Engineer: The target is urease from Sphingomonadales, with this sequence: MILTALLLMQASAQAAQPQVDCENAMTQMDMNICAGREYQAADRELNAVWKKASQRAKSVDKDVGDGTQHRELLAAQRAWLTFRDAQCSFEANQYRGGSIMPLIRSTCLTALTEARTKQLREYLEFPG

The starting nanobody, numbered sequentially along its chain, is: ELQLVESGGGLVQAGGSLTVSCAASGFTLSDYFVGWSRQAPGKERELVAMINEDDRIDYADTVEGRFTISRDNAKNTLYLQMNSLKPEDTAMYYCVAVKLYKTEDVHGKEQYWGQGTQVTVSG

Backbone model:
């Protein structure tokens, strides 16, 4: 955990965030903050599942002796990451100039990240 | 069947005023973030005004103080009143409605755009 107290307590990181009740986020700023938190949680879950998937693919390659499965899985992950970021920028930019733009971006990032995590879990369920 | 239809565009002299409207059918505008975007010839589309679900309003700097967004829930209609119009306000004006949702473990977006109404400011 990288938490750094600072004078406005955010750094990672300013001052401690004002308490935002995400069950009752009412301002655009609060909605943006809460959607960002949802994305961060989805991203952490993806990274945890990715670690397992990557380790499984390396283990399979060691047993087979050619290293192909991990390389192909990694290539797919890198292509997916590039797609995720580009797609969500495209969707957010439809709202260019508006304070809603971060909310659109974070919701898109969360949706695509959840879908990818599901794909990786399916891989882990049926390892080759 | 679900749609947004803009109207009220036209030609107006610089310094003048014009109101455009957007009628929604098939869904309730008050359940959505609603707003107006515009695209001038050779320019990227930009959001100029938006109402969130809690009726908080956000304006682009280029129109703040001159444009007023409002919603009539009884008529399911969104309005943009444009005052002190300038030639650079010339654009196609689009109505947008967007809802963001979370169902179980799925995040998503439901979004509708109108076909636009042309506003031309001469002078």
């Amino acid at each position: 955990m990288i938490l750094t107290a600072l004078l406005l307590m955010q750094a990672s990181a300013q001052a401690a965030q004002p308490q935002v009740d995400c069950e009752n986020a009412m301002t655009q700023m609060d909605m943006n903050i809460c959607a960002g938190r949802e994305y961060q949680a989805a991203d952490r879950e993806l990274n945890a599942v990715w670690k397992k998937a990557s380790q499984r693919a390396k283990s399979v390659d060691k047993d087979v002796g050619d290293g192909t499965q991990h390389r192909e899985l990694l290539a797919a992950q890198r292509a997916w990451l590039t797609f995720r970021d580009a797609q969500c920028s495209f969707e957010a930019n439809q709202y260019r100039g508006g304070s809603i733009m971060p909310l659109i971006r974070s919701t898109c990032l969360t949706a695509l990240t959840e879908a990818r995590t599901k794909q990786l879990r399916e891989y882990l369920e049926f390892p080759g | 069947e679900l749609q947004l239809v803009e109207s009220g565009g036209g030609l107006v002299q610089a310094g003048g005023s014009l109101t455009v409207s957007c009628a929604a059918s098939g869904f309730t505008l008050s359940d959505y973030f609603v707003g107006w975007s515009r695209q001038a010839p050779g320019k990227e589309r930009e959001l100029v005004a938006m109402i969130n679900e809690d009726d908080r309003i956000d304006y682009a700097d280029t129109v703040e103080g001159r444009f007023t967004i409002s919603r009539d829930n009884a008529k399911n209609t969104l309005y943009l009143q444009m005052n002190s119009l300038k030639p650079e306000d010339t654009a196609m004006y689009y109505c947008v409605a967007v809802k963001l949702y979370k169902t179980e473990d799925v995040h998503g977006k439901e979004q509708y755009w109108g076909q636009g109404t042309q506003v031309t400011v001469s002078g």

Analyst: All structures and effects on binding here are a prediction model's plausible estimates, not measurements.

Engineer: What happens with F33V in the binder's CDR1 together with D58L in CDR2?

Analyst: The pair is predicted to be severely damaging. In the starting design, binder Phe33 rests against the target's Met31, Ile100 and Leu103, and binder Asp58 hydrogen-bonds to target Ser99. The mutant cannot be placed reliably on the target. Valine probably falls short of that hydrophobic patch, and a leucine side chain cannot hydrogen-bond, but either mutation could be responsible. The start remains the working design.

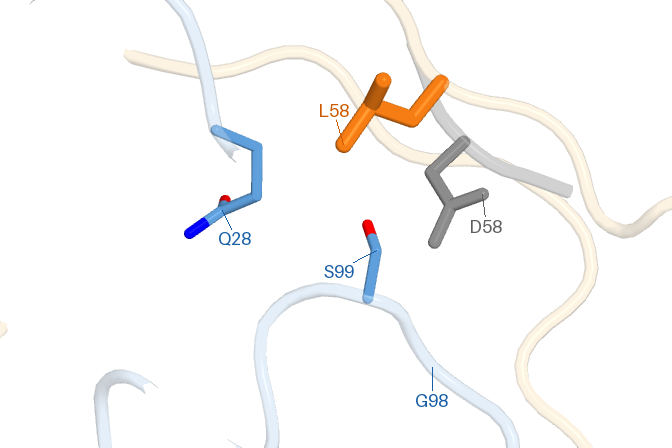
D58L is shown near target Gln28, Gly98 and Ser99, with the old side chain gray, the new one orange and target residues blue. Here and below, any dashes link polar atoms that lie close in one sampled model; the description keeps to bonds found in a majority of the models.

Engineer: How about D105E in CDR3?

Analyst: It is predicted to be neutral. Binder Asp105 only grazes target Glu114, and glutamate does the same. Lengthening the side chain while keeping its charge seems to matter little at this edge of the interface, and the mutation is not kept.

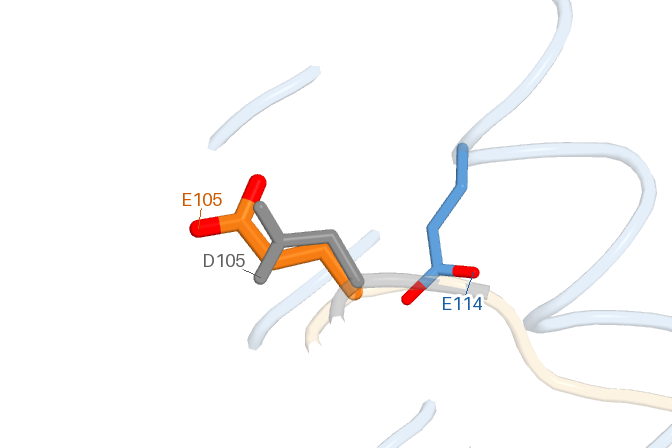
D105E is shown beside target Glu114.

Engineer: What does M50K do in CDR2?

Analyst: Predicted binding is far weaker. Binder Met50 lies against target Ile100, whereas the lysine mutant has no dependable binding arrangement. Both side chains are long and flexible, but lysine ends in a charge, which is probably costly to bury against a hydrophobic residue. Methionine stays.

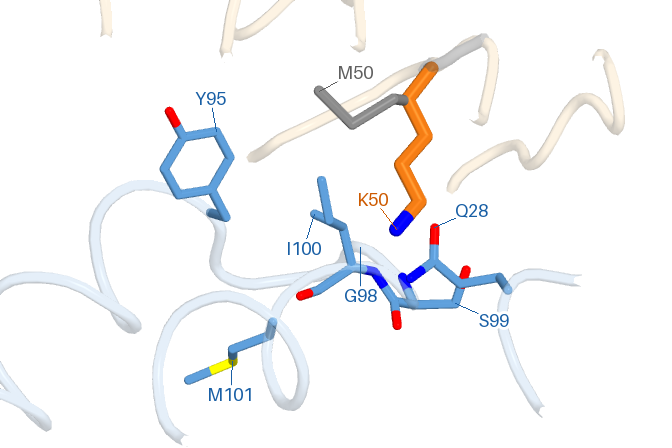
M50K is overlaid on the earlier design's pose, near target Tyr95, Ser99 and Ile100.

Engineer: And E53H, in the same loop?

Analyst: That mutation is predicted to be advantageous. Binder Glu53 has no consistent partner on the target, while histidine settles against target Met31. The gain could come from that contact or from removing a negative charge near a nonpolar surface, and this mutant alone cannot distinguish them. E53H enters the working design.

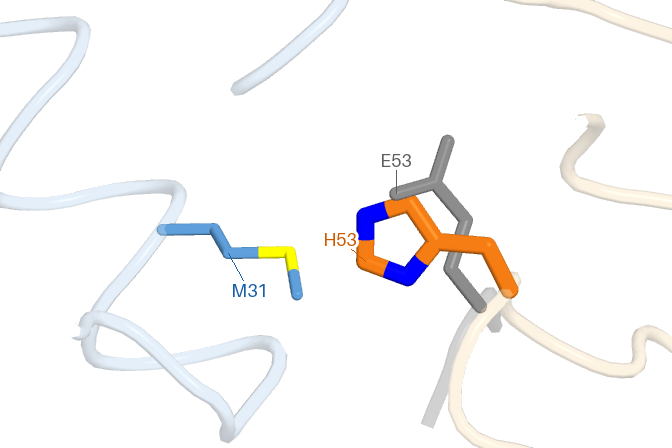
E53H is shown next to target Met31.

Engineer: What comes of V106G in CDR3?

Analyst: Predicted binding is stronger, so V106G is carried forward with E53H. Valine and glycine both merely brush target Glu114, and the contacts do not explain the gain. Glycine allows backbone angles that valine disfavors, so it may let the loop sit with less strain.

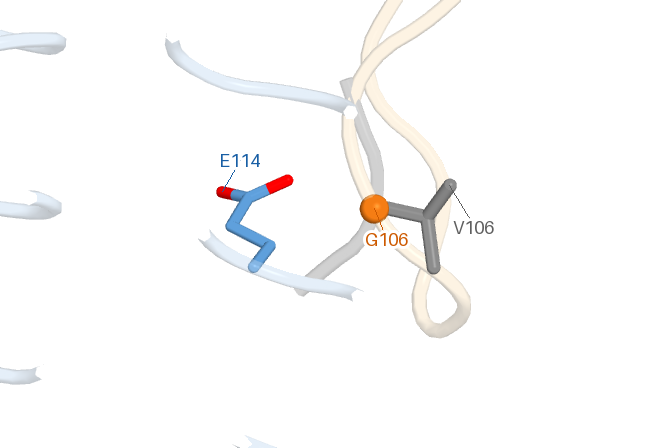
V106G is shown with target Glu114.

Engineer: Suppose CDR2 takes both D54F and D58G.

Analyst: Together they are predicted to be highly deleterious. Binder Asp54 lightly touches the target's Ala25, Met26 and Met31, and binder Asp58 holds the hydrogen bond to target Ser99. With both replaced, no convincing complex emerges. Glycine removes the bonding side chain and phenylalanine may crowd the neighboring target loop, though their effects cannot be separated. Neither is kept.

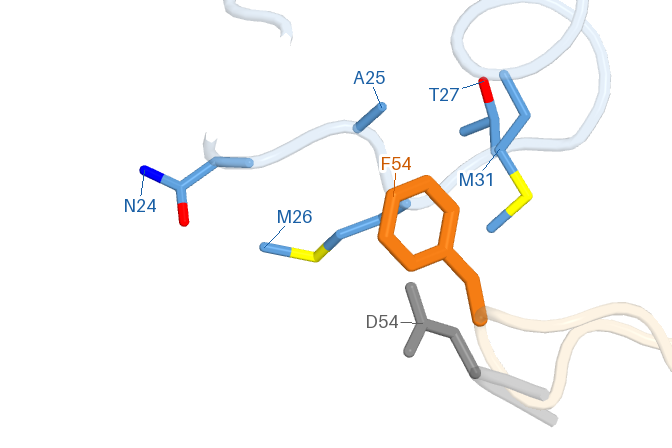
D54F is overlaid on the earlier design's pose, near target Ala25, Met26 and Met31.

Engineer: How does H53S in CDR2 compare with the working design?

Analyst: It is predicted to be tolerated, with no real change. Serine only skims target Met31, where histidine sits snugly, and binder Asn52 loses its hydrogen bond to the backbone of target Met26. Since these losses cost so little, the benefit of E53H may owe more to removing glutamate than to adding a ring. His53 stays.

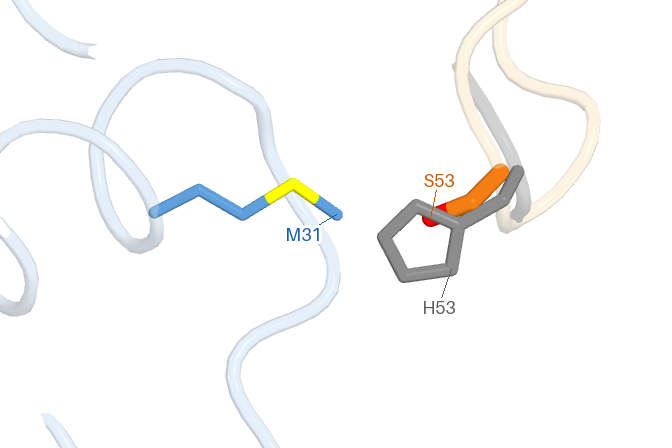
H53S is shown beside target Met31.

Engineer: What about N52F in CDR2 with H107S in CDR3?

Analyst: This mutant's predicted binding is weaker. At binder position 52, phenylalanine trades the hydrogen bond to the target's Met26 backbone for contact with its Gln28 and Ile100. Binder His107 lies along target Thr110, Ala111 and Glu114, hydrogen-bonding to Glu114 through both backbone and side chain. Serine keeps those bonds but nestles only against Ala111.

Elsewhere, binder His53 loses its contact with target Met31, and binder Lys102 gains a salt bridge to target Glu38. Reduced coverage of the target helix and a disturbed CDR2 are both plausible causes. The working design is unchanged.

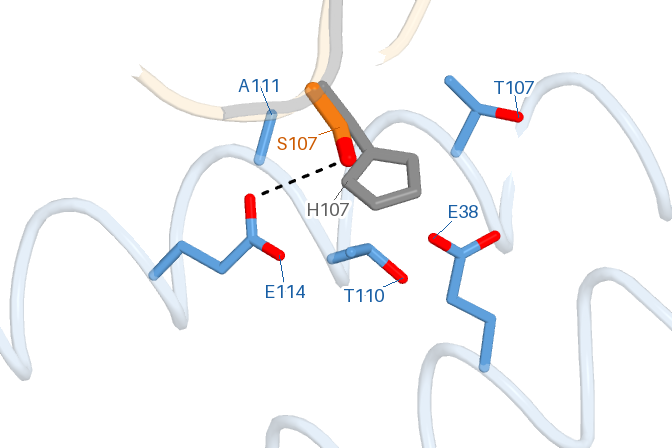
H107S is shown among target Glu38, Thr110, Ala111 and Glu114.

Engineer: How does G106I fare in CDR3?

Analyst: It is predicted to be very damaging. Isoleucine, like glycine, hardly meets target Glu114, but binder Leu100 loses its contact with target Thr107. The salt bridge from binder Lys102 to target Glu38 appears without rescuing the mutant. Isoleucine branches close to the backbone, as valine does, and may push the loop into a less suitable shape. Glycine is retained.

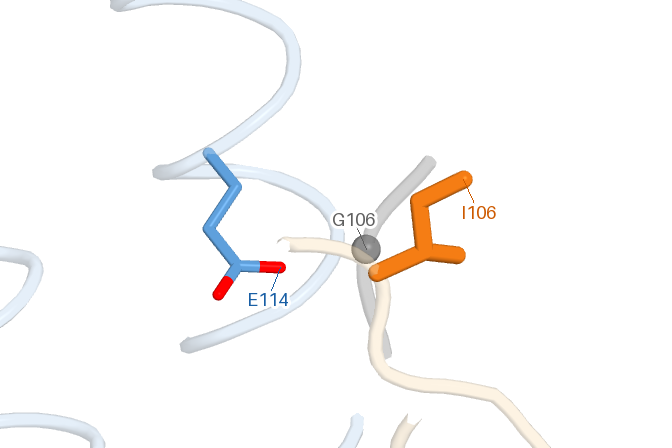
G106I is shown near target Glu114.

Engineer: What is the effect of D58S in CDR2 plus G108H in CDR3?

Analyst: The combination is predicted to be deleterious. Binder Ser58 keeps only a faint contact with target Ser99 in place of aspartate's hydrogen bond. Binder position 108 just grazes target Thr107, before and after. Nearby, binder His107 stops packing against target Glu114 and gains a hydrogen bond to target Glu38, which also forms a salt bridge with binder Lys102.

The lost Ser99 bond or a shift in CDR3 could account for the decline, and neither mutation is adopted. Every mutant so far that replaces Asp58 fares worse, but each carries a second mutation, so the case for aspartate is only suggestive.

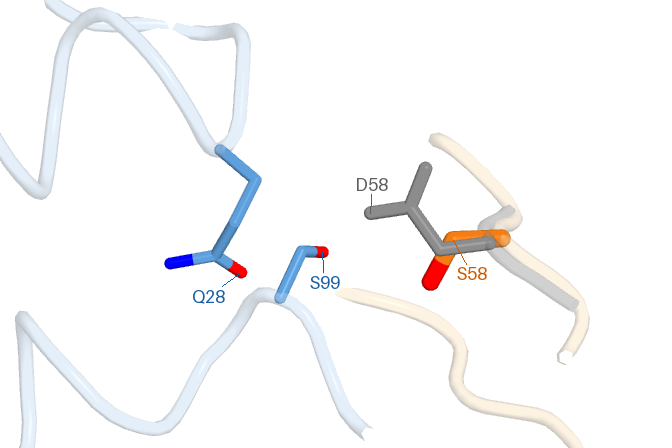
D58S is shown with target Gln28 and Ser99.

Engineer: And if CDR2 carries H53Q?

Analyst: Predicted binding is about the same, and histidine stays in the working design. Glutamine gives up the contact with target Met31 and finds no steady replacement. It resembles glutamate in size but lacks the charge. With histidine, serine and glutamine performing alike, the likeliest reading is that binder position 53 mainly needs to avoid a negative charge.

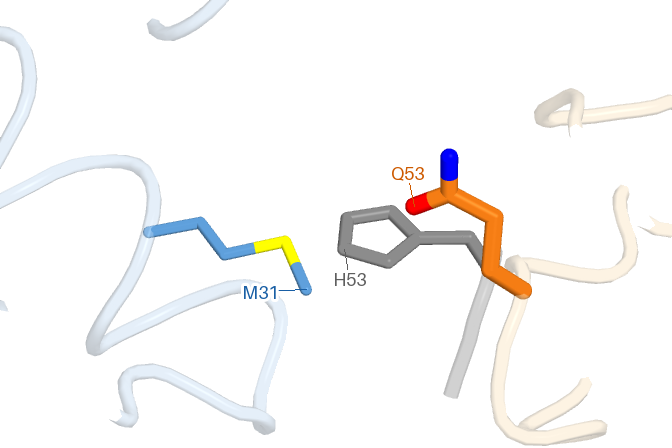
H53Q is shown next to target Met31.

Engineer: What happens with F33H in CDR1 and D54E in CDR2?

Analyst: The pair is predicted to be beneficial. Binder His33 keeps phenylalanine's contacts with target Met31 and Ile100, though it gives up Leu103. Binder Glu54 rests against target Met26 and Met31, which aspartate only brushes. Glutamate's extra methylene may supply the reach, while histidine preserves a flat ring against the hydrophobic patch. Neither can be credited alone, and both join the working design.

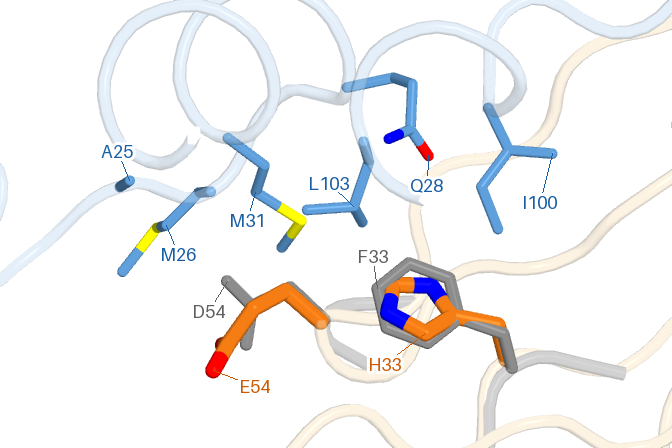
F33H and D54E are shown among target Met26, Met31, Ile100 and Leu103.

Engineer: What does V98N do in CDR3?

Analyst: It makes predicted binding much weaker. Binder Val98 sits against target Tyr95, and with asparagine there the nanobody has no reliable placement. The two side chains are similar in size, which points to polarity as the problem: an amide buried beside the aromatic ring would probably shed water without finding new hydrogen-bond partners. Valine remains.

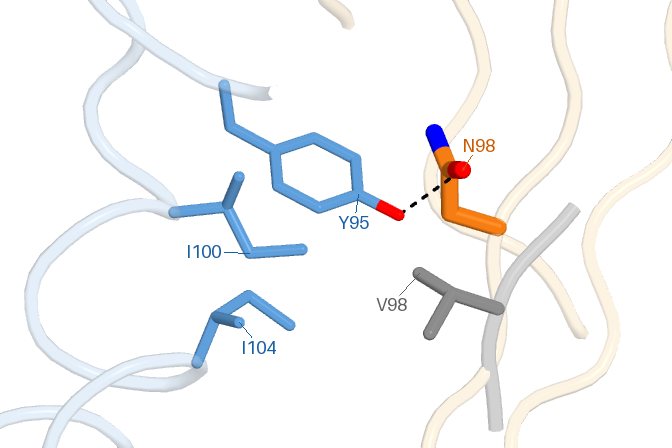
V98N is overlaid on the earlier design's pose, near target Tyr95, Ile100 and Ile104.

Engineer: How about K109R, farther along CDR3?

Analyst: Arginine is predicted to be damaging here. Binder Lys109 forms a salt bridge with target Glu91 and also leans on target Ile104. Arginine keeps the salt bridge but lies against Glu91 instead of Ile104. Lysine seems to serve through its hydrocarbon stem as well as its charge, so conserving the charge is not enough. The working design keeps Lys109.

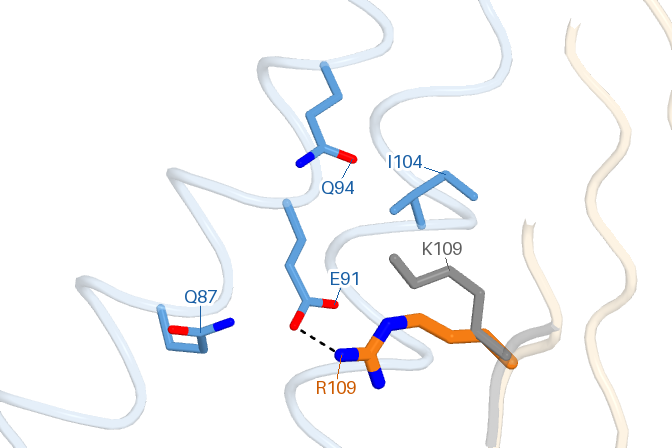
K109R is shown with target Glu91, Gln94 and Ile104.

Engineer: And G106S, in that same loop?

Analyst: Predicted binding is weaker, so the mutation is left out. Serine makes the same glancing contact with target Glu114 as glycine, which leaves the decline unexplained. Valine, isoleucine and now a small polar residue all trail glycine, consistent with a need for backbone freedom or for no side chain at all.

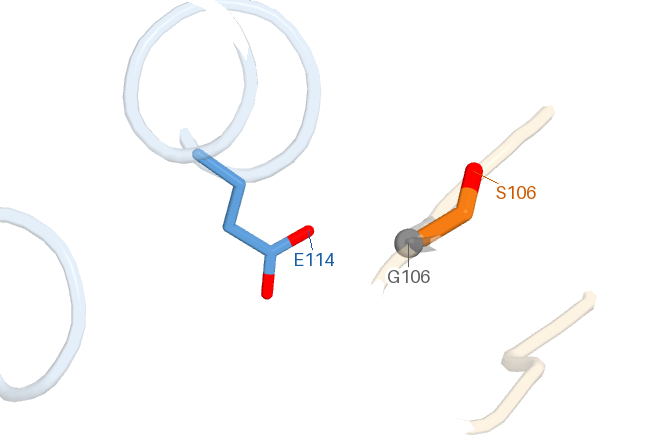
G106S is shown beside target Glu114.

Engineer: Which design comes out best overall?

Analyst: It is the working design with F33H, E53H, D54E and V106G. Its predicted binding is far stronger than that of the start, and its interface is modelled with confidence. Its sequence is: ELQLVESGGGLVQAGGSLTVSCAASGFTLSDYHVGWSRQAPGKERELVAMINHEDRIDYADTVEGRFTISRDNAKNTLYLQMNSLKPEDTAMYYCVAVKLYKTEDGHGKEQYWGQGTQVTVSG

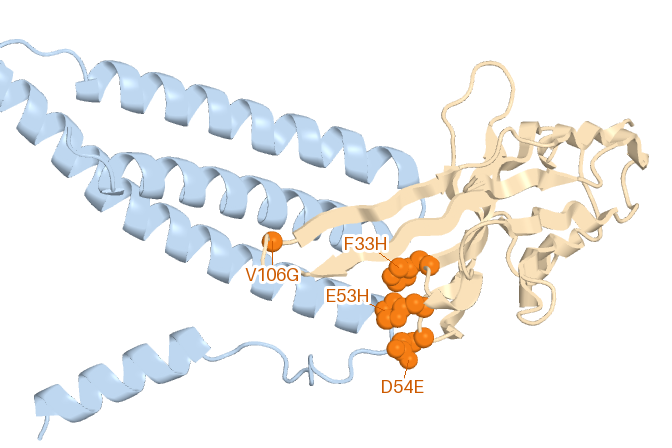
The whole final complex is shown with the target pale blue, the binder pale orange and the side chains that differ from the start as orange spheres.

Engineer: What does this target want from a binder?

Analyst: The predictions favor a nonpolar center over the target's Tyr95, Ile100, Leu103 and Ile104, supplied by binder Leu47, Met50, Val96, Val98, Leu100 and Trp113. Beside it, they favor histidine at binder position 33 paired with glutamate at 54, covering target Met31 and Met26.

Polar contacts surround that center. Binder Lys109 pairs with target Glu91, binder Asp58 bonds to target Ser99, binder Asn52 to the target's Met26 backbone, and binder His107 to target Glu114. Of these, only Lys109 is tested alone. The links from binder Glu44 to target Arg96 and from binder Gln111 to target Gln94 and Tyr95 are modelled but never varied.

The predictions also favor glycine at binder position 106 and an uncharged residue at 53, although neither preference seems to rest on close contact. They argue against a charge at 50, a polar amide at 98 and arginine at 109, and they suggest caution in replacing Asp58 or removing the ring at 33.